Biochemist: Which surface does the nanobody cover on this DUF3846 domain-containing protein from Actinomycetes? Here are the sequences, each numbered sequentially along its chain.

Target: MGVQAVKIDTEGVATVVDLGENTLKGFYEHIGCQWVDVVRLDPAKGFDMWIDDEGAVLAEPVLNVVATGIARQHGFDWQPYFGTVVFAASNDEGDTIDLPEEDRERLLAISKRWQEAPAR

Starting nanobody: QVQLVESGGGLVQPGGRLRLSCAASGFTGILKMVQWYRQSPGTERELVAAIFVTAGIKDYGDSVKGRFTISRDNAKTTVYLEMNSLKPEDTATYYCSARIGSTEYWGRGTQVTVSS

The two are predicted to dock like this:
């Protein structure tokens, strides 16, 4: 009975994940960090990107190209994002809820296109 | 200097309700995340609820989901925990913690006792 979300790792691989009923614990578990934070990519739709709040200041930061590109598509174009991210949905009351199927499918397709892109 | 002050604890009968407050003061950074924890003697500290203050996104521990509600005031300097349908197992000292900037701060706690 957990909340469905989509994780995208630093290799650009998207995976549907179950955050469990304790979604904050799920975010920490899948992102793997000391402090998570949330970037509200589309507040009206409740489309959020969860990040390592200290990802850019780690000893060995690892750019997340796919997540950075998705954030830029939503107008967040002033900095890159590092580490594994998790995309999730929220309702008007601030609860984390299942990421809609269309958003899950879109994120998986973005990852697939990136993985299949020419190396050039 | 940063201070977190919890209030609103007390003695209440099973099935009752209480509202806890965590008021933050003395800071110049951004109040990022506020959490409520609870602890009974002889047990490990348990996360009860969390709120990302600017975004308004929140989460709850399994044992309180559906009964407790976390919220914040419009100024985003006070966070509330509304506790309904209280049970004897909710008896504990309740602590708030807050991340301000890159530092975590803790309050001294407020006692909640649920007993006949």
């Amino acid at each position: 009975m957990g909340v469905q979300a989509v994780k995208i790792d630093t290799e650009g691989v998207a995976t549907v994940v179950d955050l469990g009923e304790n979604t904050l614990k799920g975010f920490y578990e899948h992102i793997g960090c000391q402090w998570v934070d949330v970037v509200r990519l589309d507040p009206a739709k409740g489309f959020d990107m969860w990040i390592d709040d200290e990802g850019a200041v780690l000893a060995e930061p690892v750019l997340n190209v796919v997540a950075t590109g998705i954030a830029r598509q939503h107008g967040f174009d002033w900095q890159p994002y590092f580490g594994t991210v998790v995309f999730a949905a929220s309702n008007d009351e601030g609860d984390t809820i299942d990421l809609p199927e269309e958003d899950r499918e879109r994120l998986l397709a973005i990852s697939k296109r990136w993985q299949e892109a020419p190396a050039r | 200097q940063v201070q977190l002050v919890e209030s609103g604890g007390g003695l209440v009968q099973p099935g009752g309700r209480l509202r806890l407050s965590c008021a933050a003061s003395g800071f110049t950074g951004i109040l990022k995340m506020v959490q409520w924890y609870r602890q009974s003697p002889g047990t490990e500290r348990e996360l009860v609820a969390a709120i990302f203050v600017t975004a308004g996104i929140k989460d709850y521990g399994d044992s309180v989901k559906g009964r407790f509600t976390i919220s914040r005031d419009n100024a985003k300097t006070t966070v509330y925990l509304e506790m309904n349908s209280l049970k004897p197992e909710d008896t504990a000292t309740y602590y708030c913690s807050a991340r301000i900037g890159s530092t975590e701060y803790w309050g001294r706690g407020t006692q909640v006792t649920v007993s006949s």

Structural biologist: It covers target strands carrying Val36, Val38, Arg40 and Trp50, a helix bearing Thr23 and Leu24, and loops with Trp35, Asp53, Glu54 and Glu93. All structures and binding effects here are computed, and none has been checked by experiment. Each step is compared with the parent, the best design so far.

Biochemist: What happens when the nanobody's Asp59, in CDR2, goes to Gln?

Structural biologist: That is predicted to strengthen binding. Asp59 lies against the target's Thr23 and Leu24 and hydrogen bonds to both. Gln keeps bonds to each, adds one to Thr96 and reaches Trp50, while the nanobody's Ile57 gains contact with the target's Gly94. A longer, neutral side chain that both donates and accepts hydrogen bonds seems to suit this partly polar site. The parent now carries Gln59.

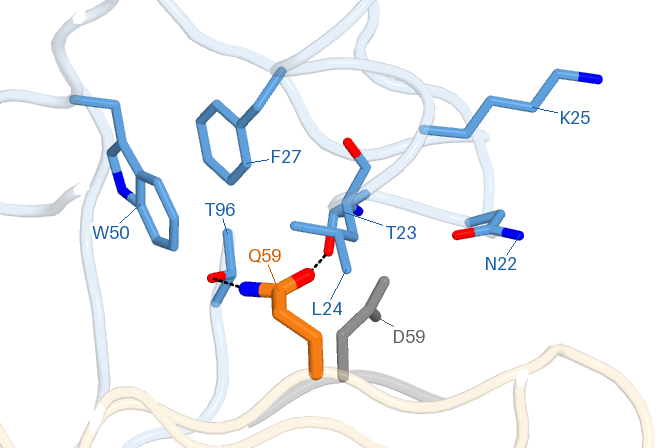
Asp59 to Gln, with the old side chain gray, the new one orange and target residues, including Thr23, Leu24, Trp50 and Thr96, blue. Each close-up shows one of several predicted models, with close polar atoms joined by dashes; only those that persist from model to model count as bonds in the text.

Biochemist: What about Arg99 to Glu, in CDR3?

Structural biologist: It underperforms badly in silico. Arg99 rests on the target's Trp35 and forms salt bridges with Asp53 and Glu54. Glu still touches Trp35, but loses the bridges and puts a negative charge near Asp53, probably turning attraction into repulsion.

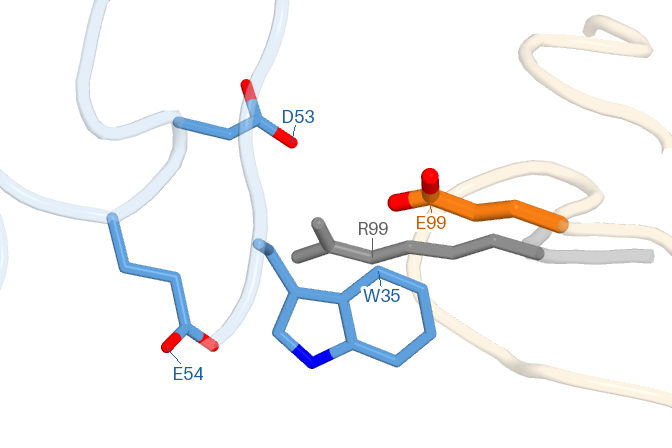
Arg99 to Glu, with the target's Trp35, Asp53 and Glu54.

Biochemist: And Arg99 to Val?

Structural biologist: Predicted binding weakens sharply. Val keeps the contact with the target's Trp35 but cannot pair with its acids, and the nanobody's Gln59 packs less against Thr23. Since Val is uncharged, losing the salt bridges seems costly even without repulsion.

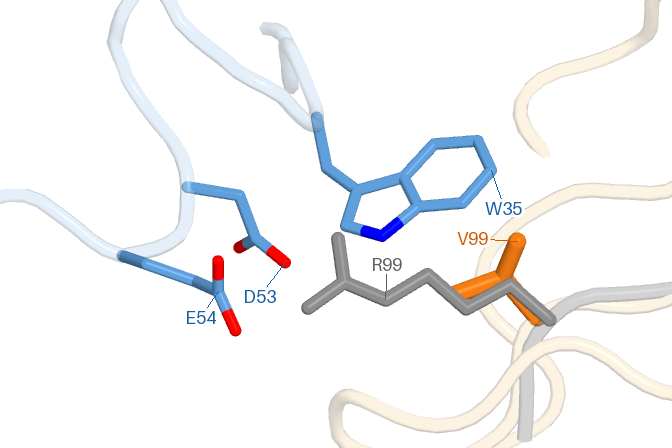
Arg99 to Val beside target residues Trp35, Asp53 and Glu54.

Biochemist: Back in CDR2, how does Gln59 to Leu fare?

Structural biologist: Far below the parent in silico. Leu touches the target's Leu24, Phe27 and Trp50, but gives up the hydrogen bonds to Thr23, Thr96 and the Leu24 backbone. The nanobody's Lys65 also loses its bond to the target's Glu21 backbone. Hydrophobic contact apparently cannot replace that polar network.

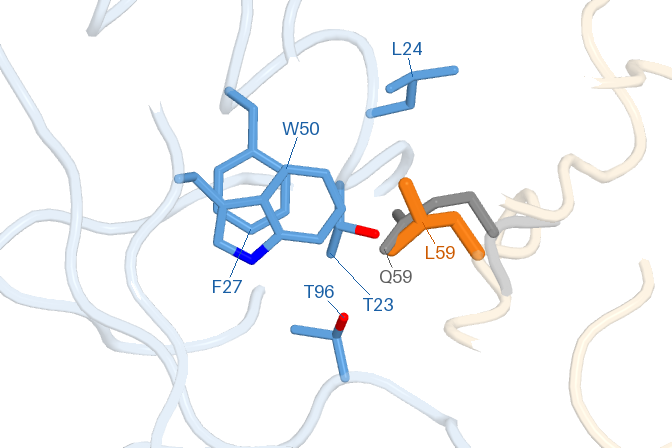
Gln59 to Leu among the target's Thr23, Leu24, Phe27, Trp50 and Thr96.

Biochemist: What does Glu104 to Gly do in CDR3?

Structural biologist: It is predicted to weaken binding greatly. Glu104 lies against the target's Trp35, which Gly hardly reaches. Elsewhere, the nanobody's Gln35 gains a hydrogen bond to the target's Tyr28, and Arg99 packs against Glu54, but the nanobody's Lys58 and Lys65 lose their bonds to the backbones of Glu93 and Glu21. The effect seems to spread across the interface.

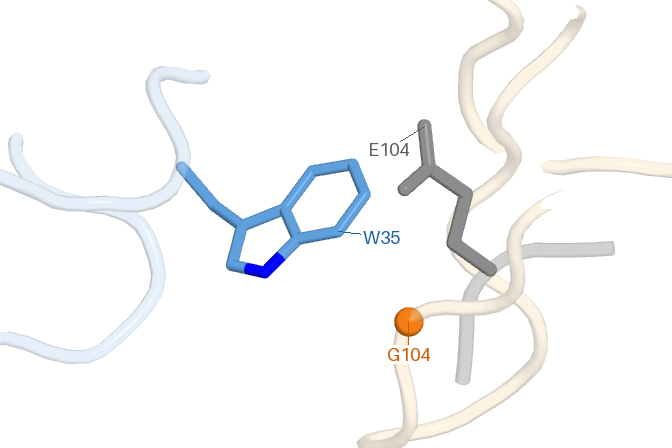
Glu104 to Gly, with the target's Trp35.

Biochemist: And Glu104 to Asp?

Structural biologist: This also underperforms by a wide margin in silico. Asp keeps the charge but is a methylene shorter, and it only grazes the target's Trp35. Together with Gly, that suggests the position needs enough length to reach the indole ring.

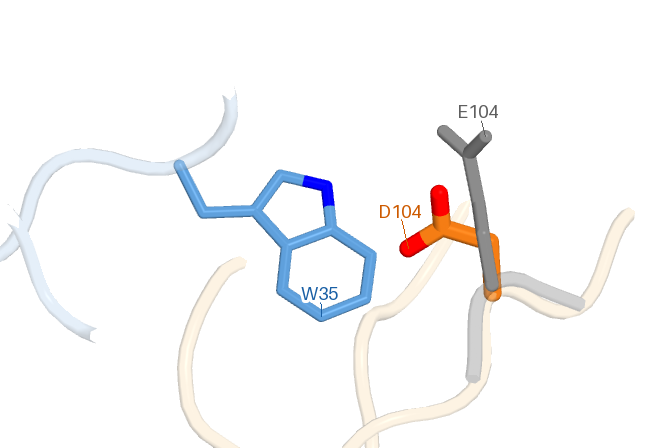
Glu104 to Asp next to the target's Trp35.

Biochemist: What about the nanobody's Ala50 to Val, in CDR2?

Structural biologist: The prediction is weaker binding. Ala scarcely meets the target's Leu24, whereas Val packs against it, and the nanobody's Gln59 loses its packing against Thr23. The added bulk may disturb its neighbors, but the contacts don't clearly explain the result.

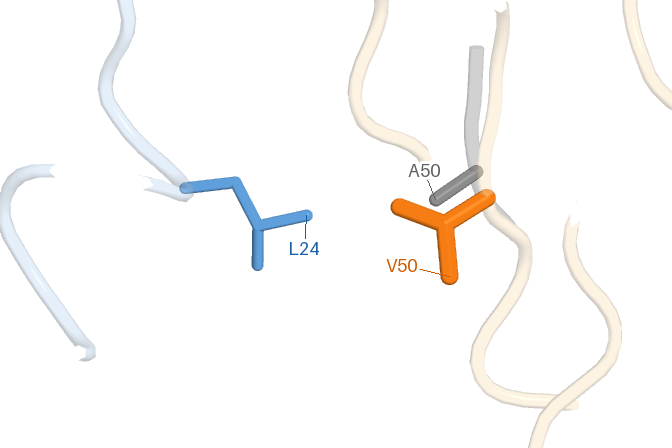
Ala50 to Val, with the target's Leu24.

Biochemist: How does Phe52 to Ile, also in CDR2, compare?

Structural biologist: It falls well short of the parent in silico. The Phe ring spans the target's Leu24, Val36, Asp37, Val38 and Trp50, while Ile retains only Val38 and Trp50. Both are hydrophobic, so the broad, flat shape of the ring probably matters.

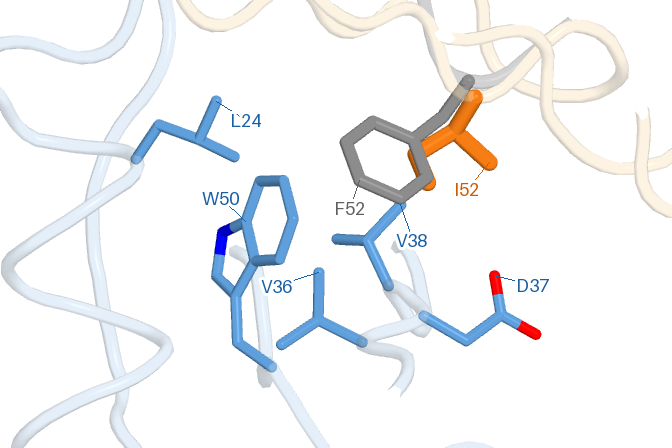
Phe52 to Ile amid the target's Leu24, Val36, Asp37, Val38 and Trp50.

Biochemist: Further along that loop, what comes of Ile57 to Ser?

Structural biologist: Binding is predicted to be much weaker. Ile fits against the target's Val38, Arg40, Trp50 and Gly94, and Ser touches just Trp50. The bond from the nanobody's Lys65 to the Glu21 backbone goes too. A small polar group likely leaves this largely nonpolar spot underfilled.

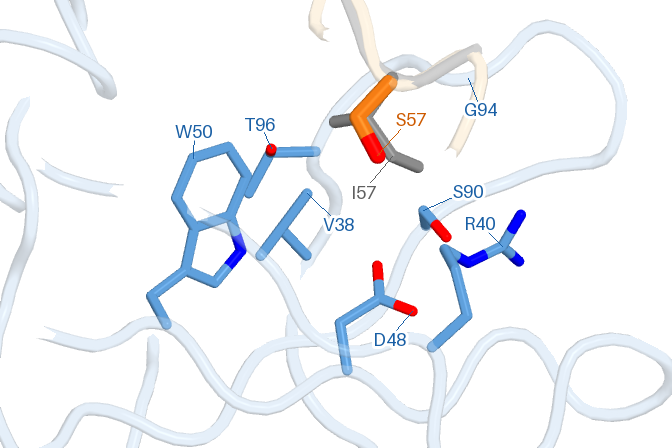
Ile57 to Ser, with target residues including Val38, Arg40, Trp50 and Gly94.

Biochemist: And its neighbor, Lys58 to Arg?

Structural biologist: That outperforms the parent in silico. Lys58 hydrogen bonds to the target's Glu93 backbone and lies against Gly94, pairing with it backbone to backbone. Arg preserves all this, packs against Glu93 and adds a salt bridge with Asp95, although the nanobody's Gln59 packs less against Thr23. The broad guanidinium group probably engages this acidic stretch more fully. Arg58 joins Gln59 in the parent.

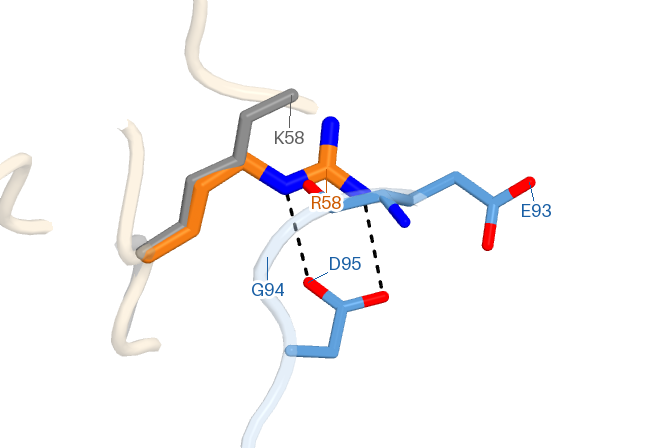
Lys58 to Arg alongside the target's Glu93, Gly94 and Asp95.

Biochemist: On that parent, what does Phe52 to Ser do?

Structural biologist: It is predicted to weaken binding severely. Ser merely brushes the target's Asp37 and Val38, leaving the ring's patch uncovered. The nanobody's Met33 now meets Val36, and its Gln35 meets the target's Tyr28 and Trp35, but these additions apparently cannot compensate.

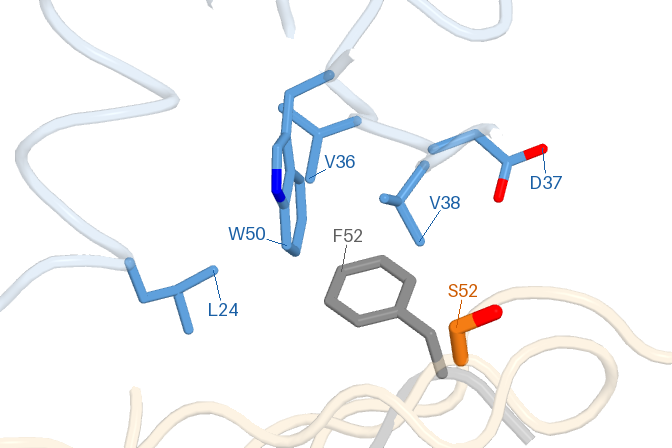
Phe52 to Ser, with the target's Leu24, Val36, Asp37, Val38 and Trp50.

Biochemist: What about Gly56 to Asn, in CDR2?

Structural biologist: Predicted binding is essentially unchanged. Both residues make only glancing contact with the target's Glu93 and Gly94, so the amide seems to have little to gain or disrupt. The parent keeps Gly56.

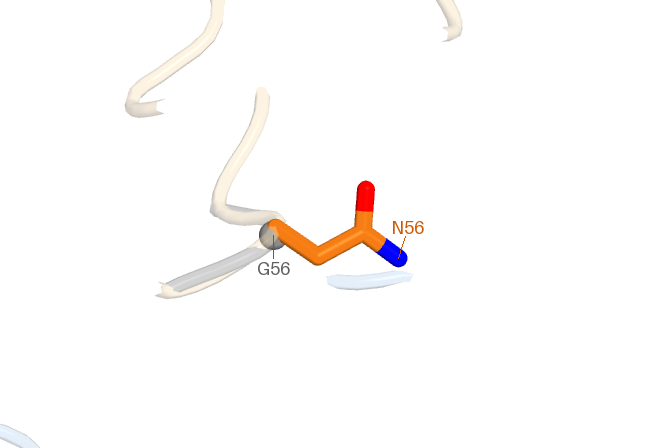
Gly56 to Asn, with no target residue close enough to be drawn.

Biochemist: And Phe52 to Glu?

Structural biologist: It underperforms heavily in silico. Of the ring's packing, Glu retains only the target's Val38, and it brings a negative charge close to Asp37. The nanobody's Lys32 gains a salt bridge to Asp37, but its Ile57 loses Gly94 and its Lys65 loses the bond to Glu21. Lost packing and repulsion probably both contribute.

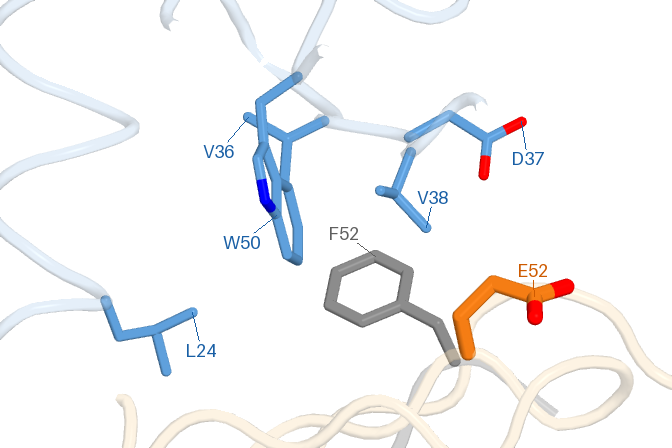
Phe52 to Glu near the target's Leu24, Val36, Asp37, Val38 and Trp50.

Biochemist: Returning to CDR3, how does Arg99 to Leu do?

Structural biologist: It is predicted to weaken binding. Leu stays on the target's Trp35 but forfeits the salt bridges with Asp53 and Glu54. The nanobody's Arg58 gains a bridge to the target's Glu93, which might soften the loss.

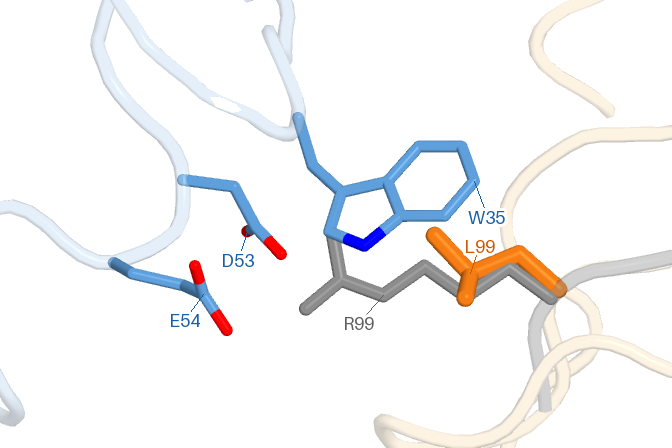
Arg99 to Leu, with the target's Trp35, Asp53 and Glu54.

Biochemist: What happens with Phe52 to Ala?

Structural biologist: Modeled binding weakens steeply. In place of the ring's wide contact, a methyl group hardly reaches the target's Val38. The nanobody's Met33 and Gln35 gain the same contacts as with Ser. Ala brings neither charge nor polarity, which points to the missing ring itself as the cause.

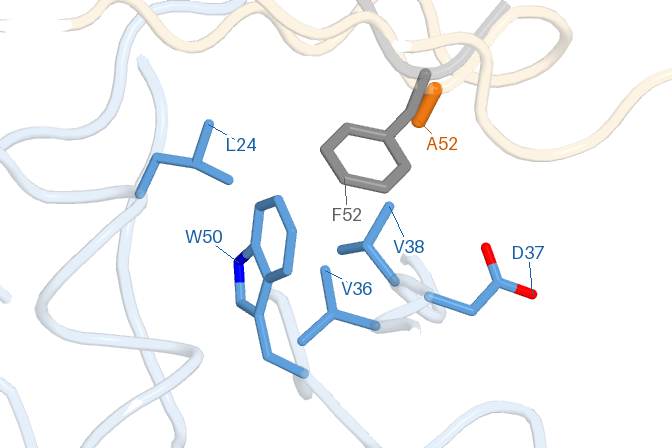
Phe52 to Ala among target residues Leu24, Val36, Asp37, Val38 and Trp50.

Biochemist: And Phe52 to His?

Structural biologist: It underperforms in silico, though less than the other replacements here. His touches the target's Val38 and hydrogen bonds to Asp37, but no longer packs against Leu24, Val36 or Trp50. The nanobody's Lys32 gains a salt bridge to Asp37 and its Met33 meets Val36, while its Ile57 loses Gly94. A smaller, polar ring seems only a partial substitute.

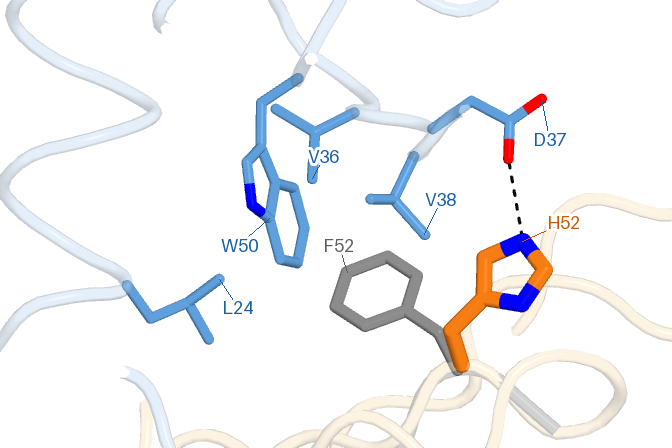
Phe52 to His, with the target's Leu24, Val36, Asp37, Val38 and Trp50.

Biochemist: What does Ile57 to Phe give?

Structural biologist: It fares far worse than the parent in silico, and the nanobody cannot be placed reliably on the target. The ring may be too large for the space Ile fills among the target's Val38, Arg40, Trp50 and Gly94, but there are no trustworthy new contacts to confirm that.

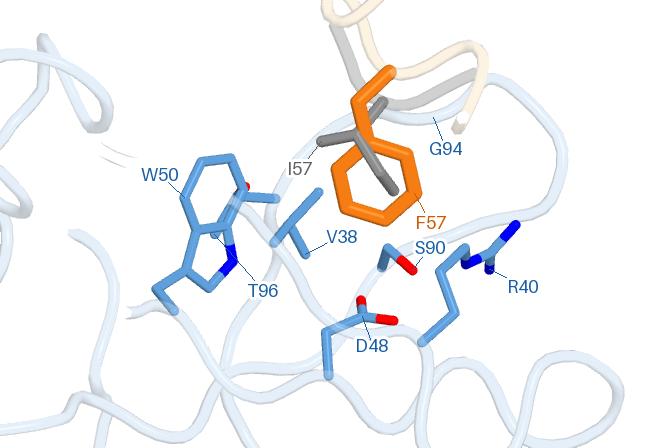
Ile57 to Phe, with target residues including Val38, Arg40, Trp50 and Gly94.

Biochemist: And Arg99 to Met?

Structural biologist: That mutation is predicted to weaken binding substantially. Met is long and flexible and still lies on the target's Trp35, but has no charge for Asp53 and Glu54. Every replacement here keeps Trp35 and loses the salt bridges, so positive charge looks important. The contacts don't settle why Leu suffers less.

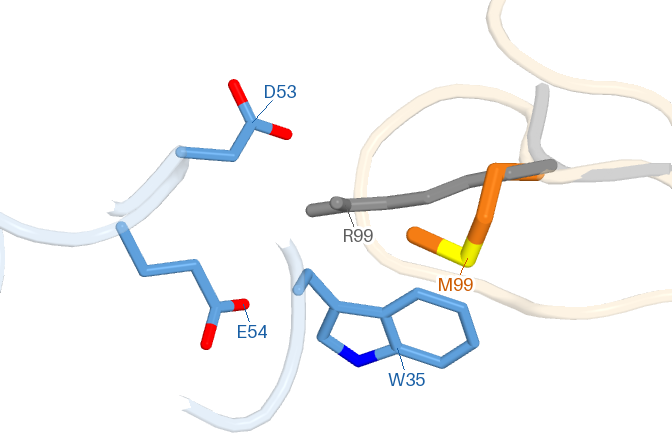
Arg99 to Met beside the target's Trp35, Asp53 and Glu54.

Biochemist: Which design is best overall?

Structural biologist: The one combining Asp59 to Gln and Lys58 to Arg. It outperforms the starting nanobody in silico, and its interface is modeled with confidence.

Final nanobody: QVQLVESGGGLVQPGGRLRLSCAASGFTGILKMVQWYRQSPGTERELVAAIFVTAGIRQYGDSVKGRFTISRDNAKTTVYLEMNSLKPEDTATYYCSARIGSTEYWGRGTQVTVSS

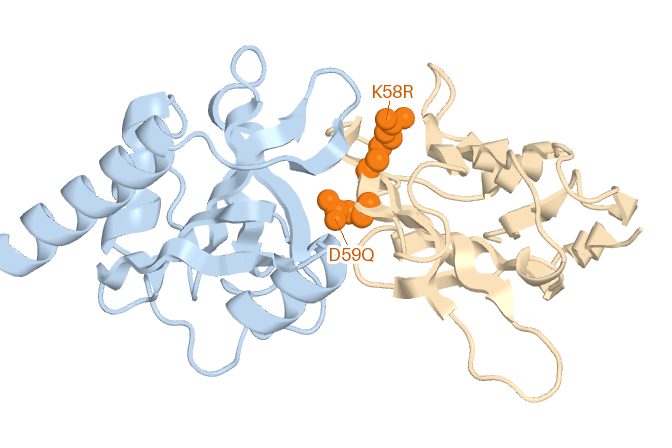
The whole final complex, with the target pale blue, the nanobody pale orange and the side chains that differ from the start as orange spheres.

Biochemist: So what does this target want from a binder?

Structural biologist: The predictions favor a closely fitted hydrophobic center with matched polar groups around it. In the nanobody's CDR2, that means a nonpolar aromatic ring, Phe52, over the target's Leu24, Val36, Val38 and Trp50, with the medium-sized, branched Ile57 beside it. Position 59 does best with the amide of Gln, bonding to the target's Thr23, Thr96 and Leu24 backbone. The target's acids favor arginines: Arg58 for Asp95, and Arg99 for Asp53 and Glu54. Position 104 appears to need the reach of Glu to meet the target's Trp35.

The predictions disfavor shrinking the nanobody's side chains at 52, 57 or 104, adding bulk at 50 or 57, trading the polar groups at 59 or 99 for hydrophobic ones, and placing negative charge near the target's Asp37 or Asp53.